Q: The target is a DUF6894 family protein from Ancylobacter, with this sequence: MPIYSFKWSGEELPTEVDLPDEHAAWSEAVMTLGQMLRELDGSFPTEGELEMEVQSETGATVGWISVKTGKGRPPSTHQE

The starting binder is a nanobody, with this sequence: QVQLQESGGGLVQAGGSLRLSCAASGSIRGIFTMGWYRQAPGKQRELLASILINGLPSYADSVKDRFTISRDNAKNTVYLQINSLKPEDTAVYYCNSYNIIPPGGSERYWGQGTQVTVSS

Folding the sequences together gives this model.
Amino acid sequence: MPIYSFKWSGEELPTEVDLPDEHAAWSEAVMTLGQMLRELDGSFPTEGELEMEVQSETGATVGWISVKTGKGRPPSTHQE
Amino acid sequence: QVQLQESGGGLVQAGGSLRLSCAASGSIRGIFTMGWYRQAPGKQRELLASILINGLPSYADSVKDRFTISRDNAKNTVYLQINSLKPEDTAVYYCNSYNIIPPGGSERYWGQGTQVTVSS
């Protein structure tokens, strides 16, 4: 089974998981993020950022997730 | 401010085992990972193992088959089981926590260390 890596911002060692394909790896990454947020038990700061990258066995990026919180209105998605 | 207290170090003969403990106290909410490092005299500090708050462990290749990290959530304590000890494992072992801290930041906290000495 292929090995995928979940790399969290601030971590030195990736979490390695045996998964059958990229779809399974992405699903596991989303579920793991949900678990991590739940385990923080509401402690995630009102202004904070947490990023996780999913890499294939060859080192190619499958995808990434960034959770960002902020006070006030959310920032625009367009540059001026 | 998280306080980390290591214990379980000591003198042990080669081939023996130890279980190191690290109890976390203080502002323990926001802890994202806890981990173990070691530093021998004249060498750089080396990451050995870490464990995410959901219990998923990671290991450095150098210790993968001999060391096991685990977590007791009820006690806010992580353990490092160290088996088949060799004289080369002699070092000060440090506990570490990595915390997500606002705004946009993070912080690492370190324990004082516990000495492990392996005699041949």

Where do they meet?

A: Every structure and binding verdict here is computed, not measured. Numbering runs sequentially along each chain, without an antibody scheme.

The target offers a hydrophobic patch of W8, M36, L40 and L50, covered by the binder's F32 in CDR1 and L52 and I53 in CDR2. An acidic target loop carrying G10, E11 and E12 meets the binder's T33, Y37, Y98 and R108. Another target loop, from D41 to G48, meets the binder's R29, I100 and P102. All mutations are in the binder, and each candidate is compared with the current lead, initially the starting sequence.

Q: Does P103G do anything to binding at all?

A: Not really, it is predicted to be neutral. This CDR3 position only grazes the target's E47, whether it holds proline or glycine. The starting sequence remains the current lead.

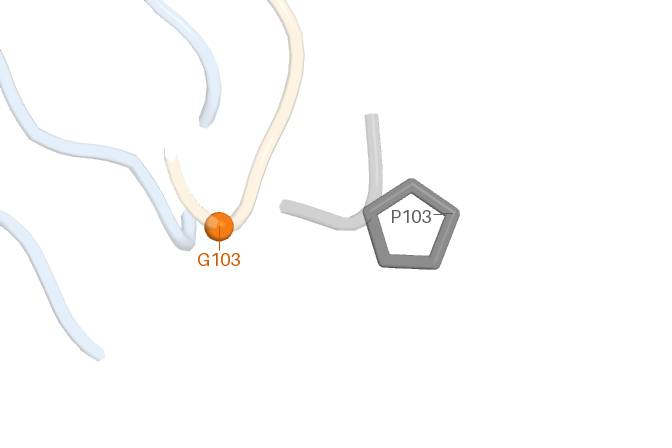
P103G, with the old binder laid onto the new pose and no target residue near enough to draw; close-ups show old side chains in gray, new ones in orange and target residues in blue. These views use one predicted model apiece and draw its polar contacts as dashes; the text follows the consensus of the predictions, so the two can differ.

Q: Could you say whether R108Y is a favourable change?

A: No, the prediction is unfavourable. R108 in CDR3 donates a hydrogen bond to the backbone of the target's G10. The tyrosine cannot be placed reliably, so losing that bond is only a possible explanation. Arginine stays.

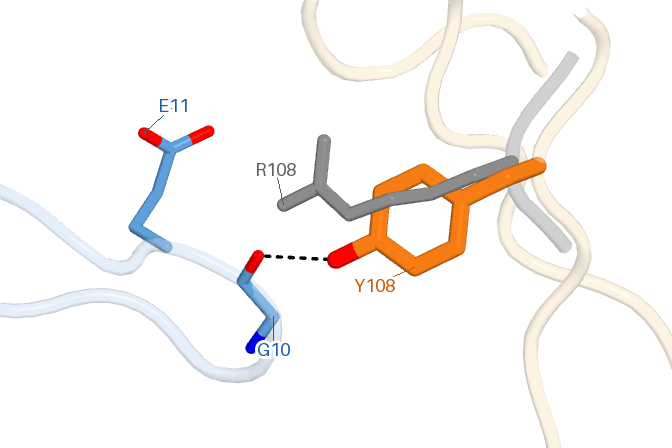
R108Y beside the target's G10 and E11.

Q: How does Y98R rate: helps, hurts or neutral?

A: It helps predicted binding greatly. Tyrosine at this CDR3 position simply rests against the target's G10. Arginine keeps that contact, hydrogen-bonds to the backbone of target S9 and forms a salt bridge with target E11. A long, positive side chain seems well matched to this acidic loop. Elsewhere, binder F32 gains contact with target E11, while binder I53 leaves target L40. This candidate becomes the current lead.

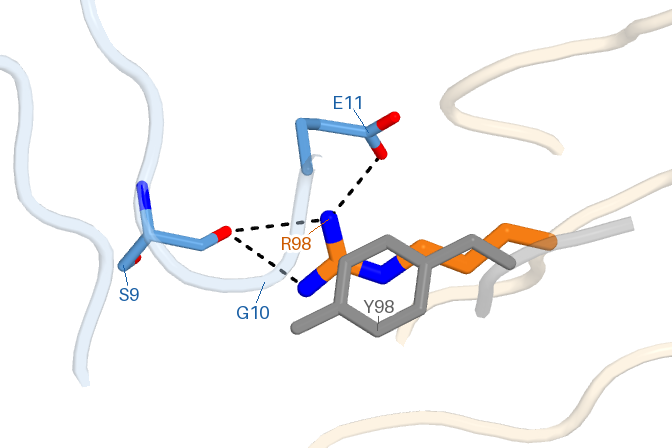
Y98R with the target's S9, G10 and E11.

Q: Would you estimate that F32L with S50P improves, impairs or maintains binding?

A: It likely impairs it severely. F32 lies against the target's W8, E11, M36 and L50, of which leucine keeps only W8 and M36. Binder position 50 in CDR2 goes from brushing target L13 to brushing target S43, and the nanobody docks differently. Proline may distort the backbone, but this candidate cannot separate the mutations. Neither is kept.

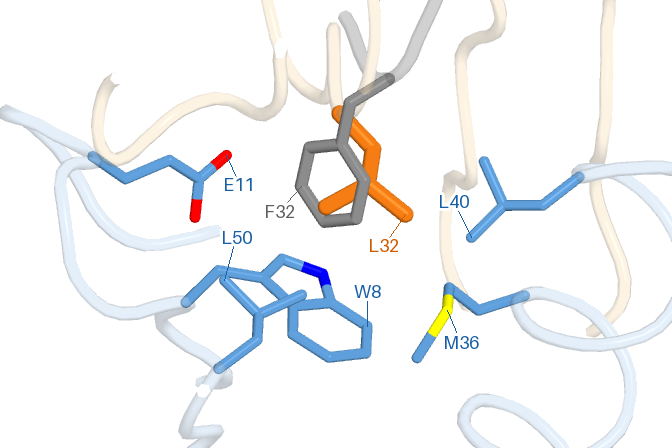
F32L among the target's W8, E11, M36, L40 and L50.

Q: How would you classify P103G now that R98 is present: enhancing, neutral or detrimental?

A: Enhancing, by prediction. Proline has no stable target contact here, whereas glycine makes a backbone-to-backbone hydrogen bond with the target's E47. Removing the proline ring frees the backbone and provides an amide hydrogen, which may let the loops pair. Since the same mutation is neutral in the starting sequence, its value appears to depend on context. G103 joins R98 in the current lead.

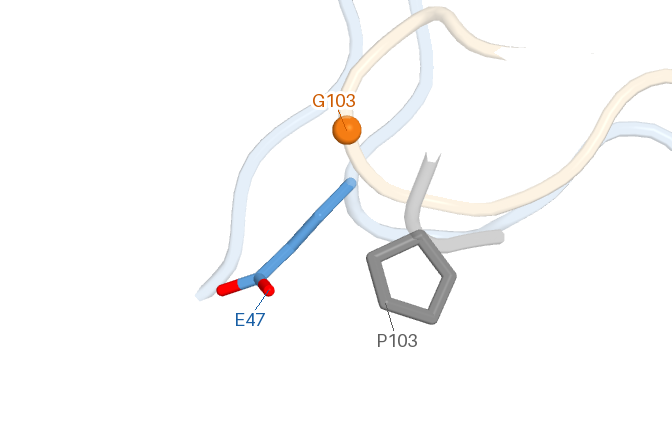
P103G next to the target's E47.

Q: Does G103L make any difference to binding?

A: Not really, predicted binding is about the same. The backbone bond to the target's E47 gives way to light contact with target P45 and E47. That suggests being rid of proline may matter more than having glycine or that particular bond. The current lead keeps G103.

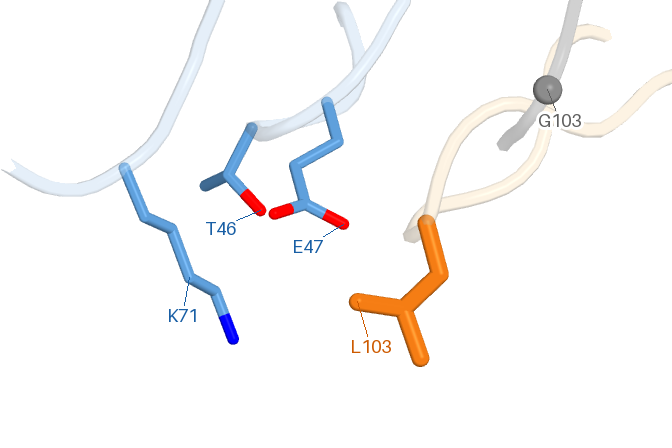
G103L, with the old binder laid onto the new pose, near the target's T46, E47 and K71.

Q: Is F32L on its own favourable?

A: No, it is computed to be unfavourable. In the current lead, phenylalanine spans the target's W8, E11, M36, L40 and L50, while leucine reaches only M36 and L50. Binder I53 picks up target L40, but a smaller aliphatic side chain apparently cannot replace the broad aromatic ring. F32 stays.

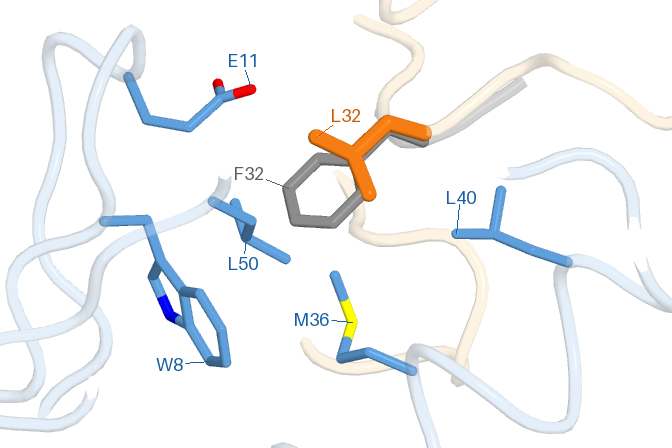
F32L with the target's W8, E11, M36, L40 and L50.

Q: Does I100W help, hurt or come out neutral?

A: Neutral, as modelled. Isoleucine in CDR3 sits against the target's F44 and P45, and tryptophan extends to target L40 and L50 as well. Other contacts shift: binder F32 and R98 lose packing against target E11, binder R108 gains a salt bridge to it, and binder P102 leaves target P45. The gains and losses may cancel. I100 is retained.

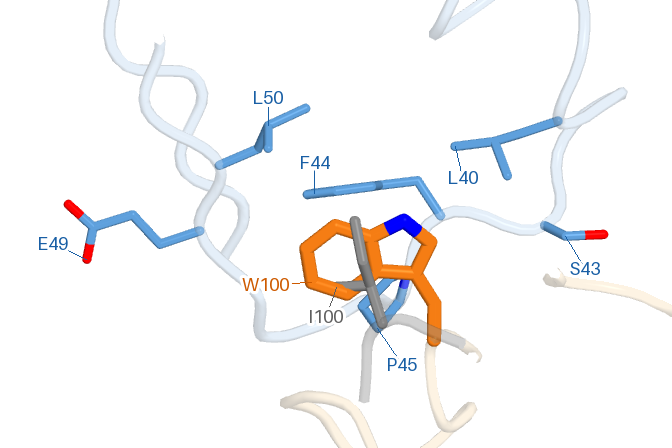
I100W near target residues including L40, F44, P45 and L50.

Q: What is your estimate for N54M together with I101V?

A: It likely impairs binding. N54 in CDR2 hydrogen-bonds to the target's Q35 and lies against Q35 and M36 on the target helix. Methionine adds contact with target T32 but gives up the bond. Binder position 101 in CDR3 only skims the target either way, while binder F32 loses target L40 and binder R98 packs less against target E11. The missing hydrogen bond is a plausible cause, though it is not isolated. Both mutations are dropped.

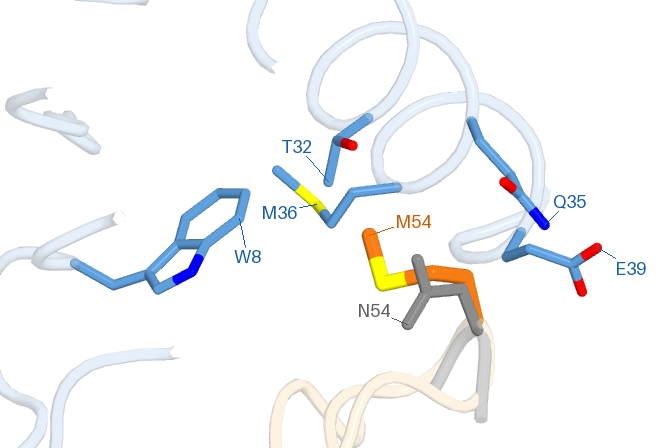
N54M with the target's W8, T32, Q35, M36 and E39.

Q: How would you classify I31E with R98H?

A: Detrimental to predicted affinity. Binder position 31 in CDR1 just brushes the target's L40 before and after. Histidine at 98 still touches target G10 and hydrogen-bonds to target E11, but loses the salt bridge and the bond to the backbone of target S9. Being shorter and mostly uncharged, it probably suits this loop less well, although the new glutamate could also be unwelcome near an acidic surface. Neither carries forward.

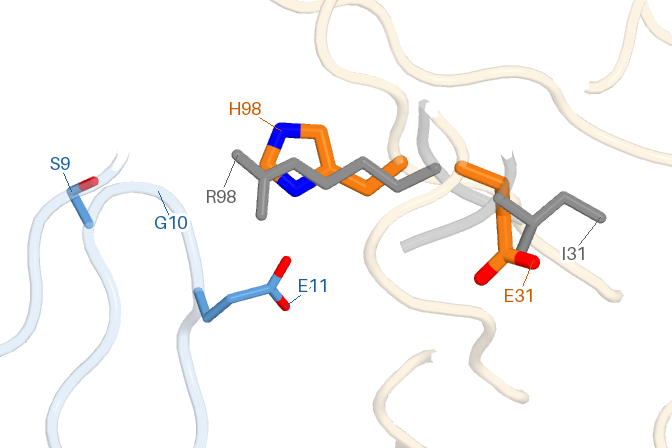
R98H and I31E, with the target's S9, G10 and E11.

Q: Does T33K do anything to binding?

A: Yes, it is predicted to weaken it sharply. T33 in CDR1 nestles against the target's E11 and hydrogen-bonds to it. Lysine makes a salt bridge there instead, but binder F32 loses contact with target E11 and L40, and binder K64 loses a salt bridge to target E16. Some contacts appear elsewhere, yet the longer side chain may crowd a glutamate already engaged by binder R98. T33 stays.

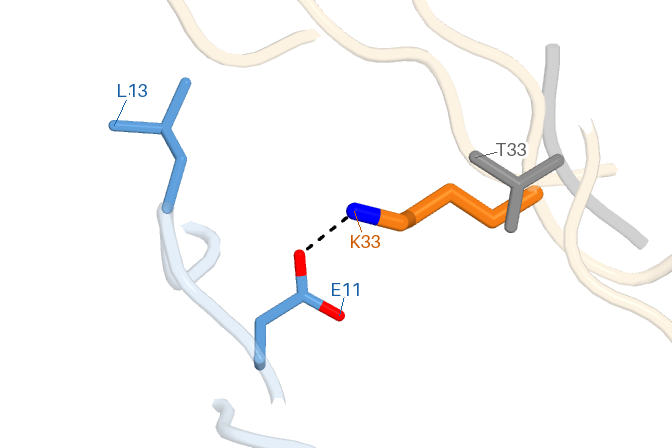
T33K beside the target's E11 and L13.

Q: Could you say whether N54K is favourable?

A: No, it is strongly unfavourable in the prediction. Like asparagine, lysine hydrogen-bonds to the target's Q35 and lies against target Q35 and M36, and binder S58 even gains a bond to target T15. The contacts do not explain the drop. The current lead keeps N54.

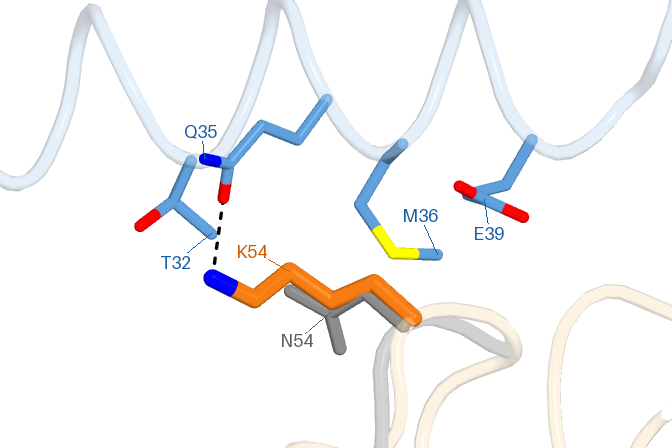
N54K with the target's T32, Q35, M36 and E39.

Q: How do you rate S58V?

A: It hurts modelled binding. Serine in CDR2 touches the target's L13 and hydrogen-bonds to the backbone of target P14. Valine touches both but has no hydroxyl to make the bond, which probably accounts for part of the loss. Binder F32 also parts from target E11, and binder K64 from target E16. Serine stays.

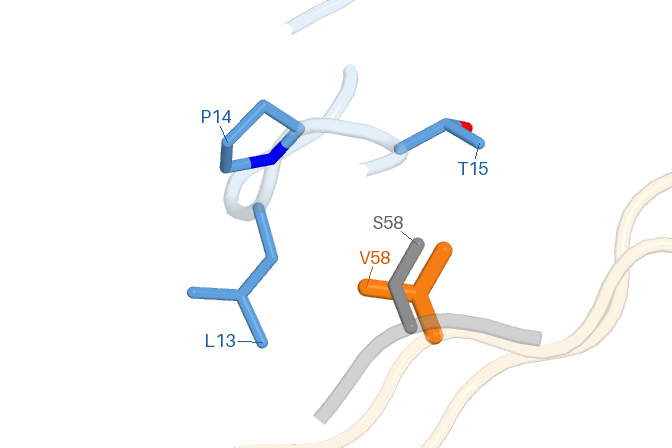
S58V alongside the target's L13, P14 and T15.

Q: Would I101S with P102N improve, impair or maintain binding?

A: It likely improves it. Binder position 101 remains at the fringe, near the target's P45. Binder P102 rests on that same target proline, whereas asparagine lies against target E47 and hydrogen-bonds to its backbone. Binder I53 and I100 also regain target L40 and L50 respectively, though binder R98 packs less against target E11. A polar side chain meeting exposed loop backbone is a reasonable explanation, but the credit belongs to the pair. Both enter the current lead, alongside R98 and G103.

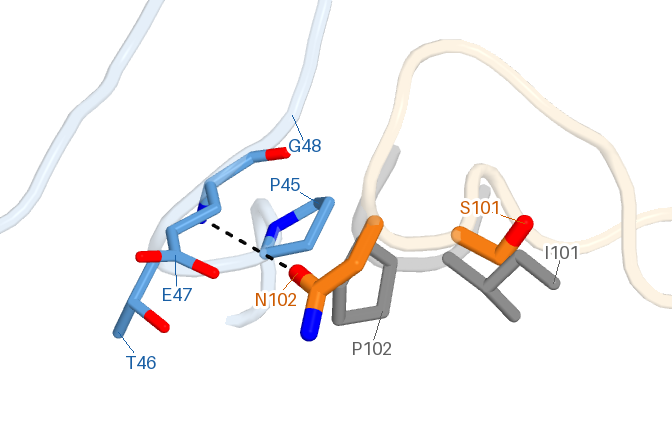
P102N and I101S with the target's P45, T46, E47 and G48.

Q: Is R108S enhancing, neutral or detrimental?

A: It is expected to be detrimental. Arginine reaches the backbone of the target's G10, while serine makes no lasting contact. Binder R98 picks up a bond to that backbone, apparently without making up the difference. With tyrosine also faring worse, position 108 seems to need arginine's reach or charge, and R108 stays.

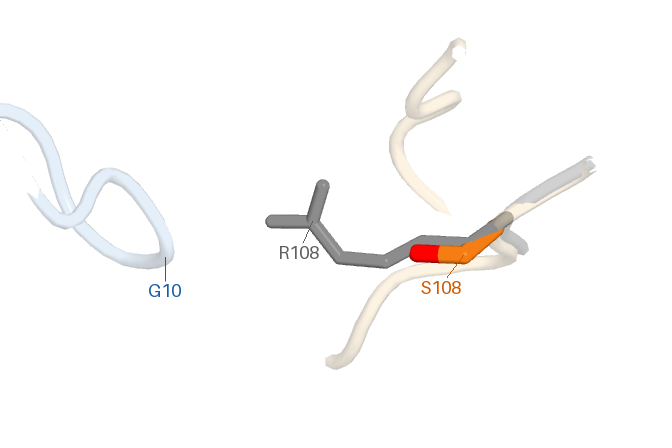
R108S near the target's G10.

Q: Does R29F with I53M change binding at all?

A: Yes, it weakens predicted binding. R29 in CDR1 forms a salt bridge with the target's D41, whereas phenylalanine only skims that area. I53 covers the target's M36, E39 and L40, and methionine lets go of L40. Either the lost charge pair or the looser fit on the helix could be responsible. Neither mutation is kept.

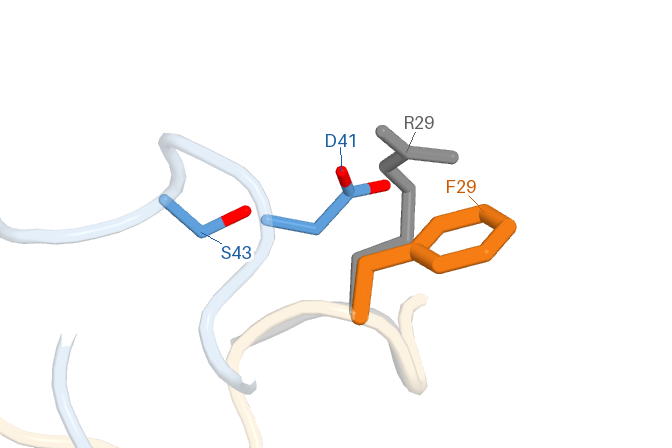
R29F beside the target's D41 and S43.

Q: Is L56I a favourable change?

A: It is predicted to be neither favourable nor harmful. Both side chains rest against the target's T15 from CDR2, and their similar size and hydrophobicity seem to make them interchangeable here. The current lead keeps L56.

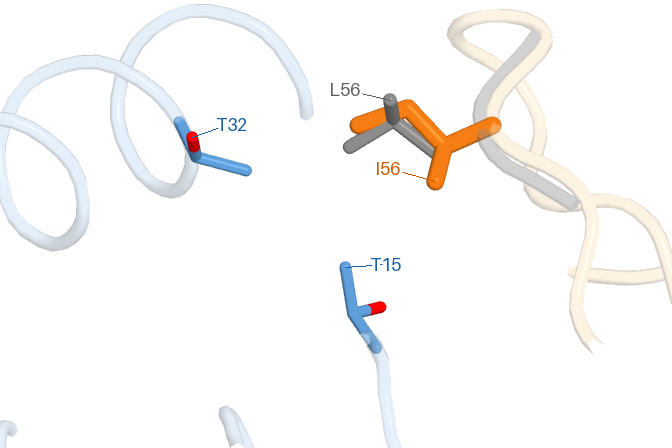
L56I with the target's T15 and T32.

Q: How does F32R with N54F rate?

A: It hurts badly, according to the prediction. Arginine at 32 engages the acidic loop, bonding to the backbone of target S9 and forming a salt bridge with target E11, but abandons target W8 and L50. Binder R98 meanwhile loses its own bond to target S9. Phenylalanine at 54 spreads along the target helix from T32 to E39, without the hydrogen bond to target Q35. The new contacts seem a poor trade for aromatic cover of the patch and a polar partner for the helix, though each mutation's share is unknown. Both are dropped.

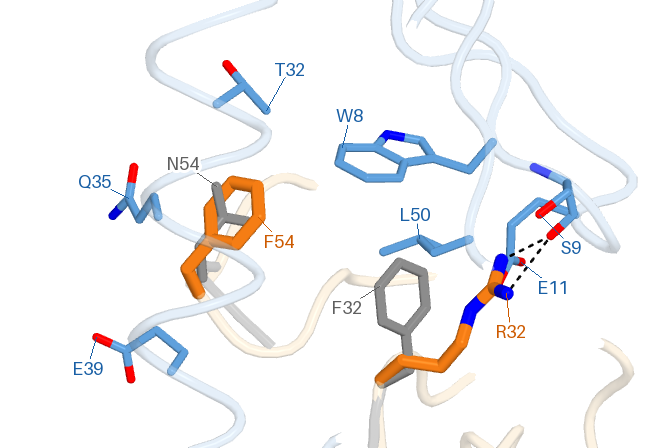
F32R and N54F among target residues including W8, S9, E11, Q35 and L50.

Q: What do you estimate for I31P?

A: It likely impairs binding. Isoleucine only grazes the target's L40, and proline has no consistent contact. Its neighbours are affected, however: binder R29 loses the salt bridge with target D41, and binder F32 loses target E11. Proline may reshape CDR1, at a cost that a new bond from binder N102 to the backbone of target T46 does not repay. I31 stays.

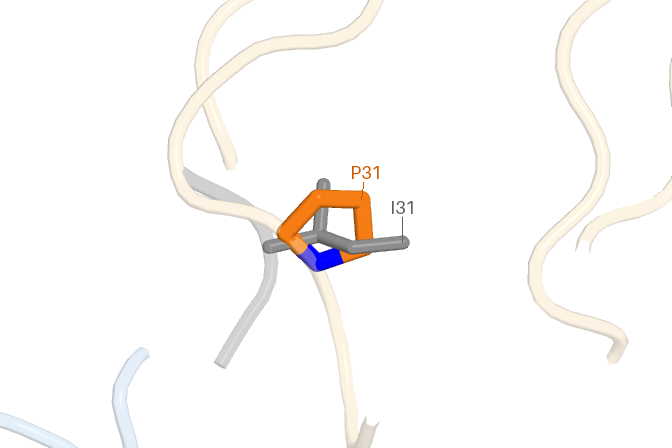
I31P, with no target residue close enough to be drawn.

Q: Which candidate is best overall?

A: The one carrying Y98R, I101S, P102N and P103G. It is predicted to bind far better than the starting nanobody, and its interface is modelled with confidence.

Its sequence is: QVQLQESGGGLVQAGGSLRLSCAASGSIRGIFTMGWYRQAPGKQRELLASILINGLPSYADSVKDRFTISRDNAKNTVYLQINSLKPEDTAVYYCNSRNISNGGGSERYWGQGTQVTVSS

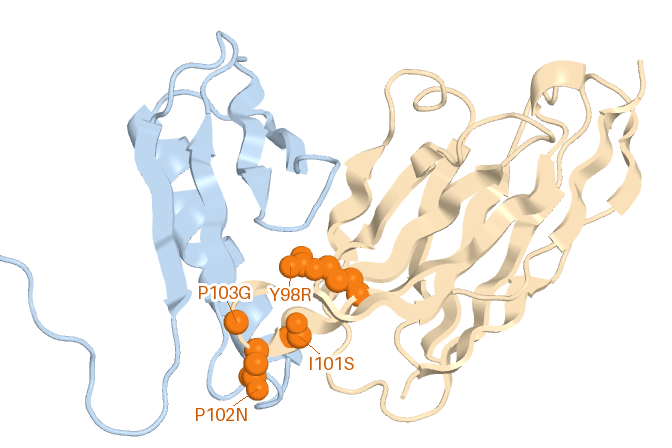
The whole final complex, with the target in pale blue, the binder in pale orange and side chains that differ from the start as orange spheres.

Q: What does this target want from a binder?

A: The predictions favour a hydrophobic centre with well-placed polar contacts around it. The binder's aromatic F32, supported by L52 and I53, covers the target patch around W8 and M36, while binder I100 meets target F44, P45 and L50. At the target's S9 to E11 loop, they favour arginine at binder positions 98 and 108, with a small threonine at 33. Near target E47, they favour a CDR3 without prolines at 102 and 103, here S101, N102 and G103. Short hydrogen-bonding side chains suit binder positions 54 and 58, facing target Q35 and the P14 backbone, and binder R29 supplies a charge partner for target D41.

Binder positions 56, 100 and 103 tolerate isoleucine, tryptophan and leucine respectively, without predicted gain. The predictions argue against shrinking F32, replacing R108, placing proline at 31 or trading hydrogen bonds for hydrophobic bulk. They also argue against adding positive charge simply because the target is acidic: arginine at 98 brings a large predicted gain, but lysine at 33 or 54 brings a large predicted loss.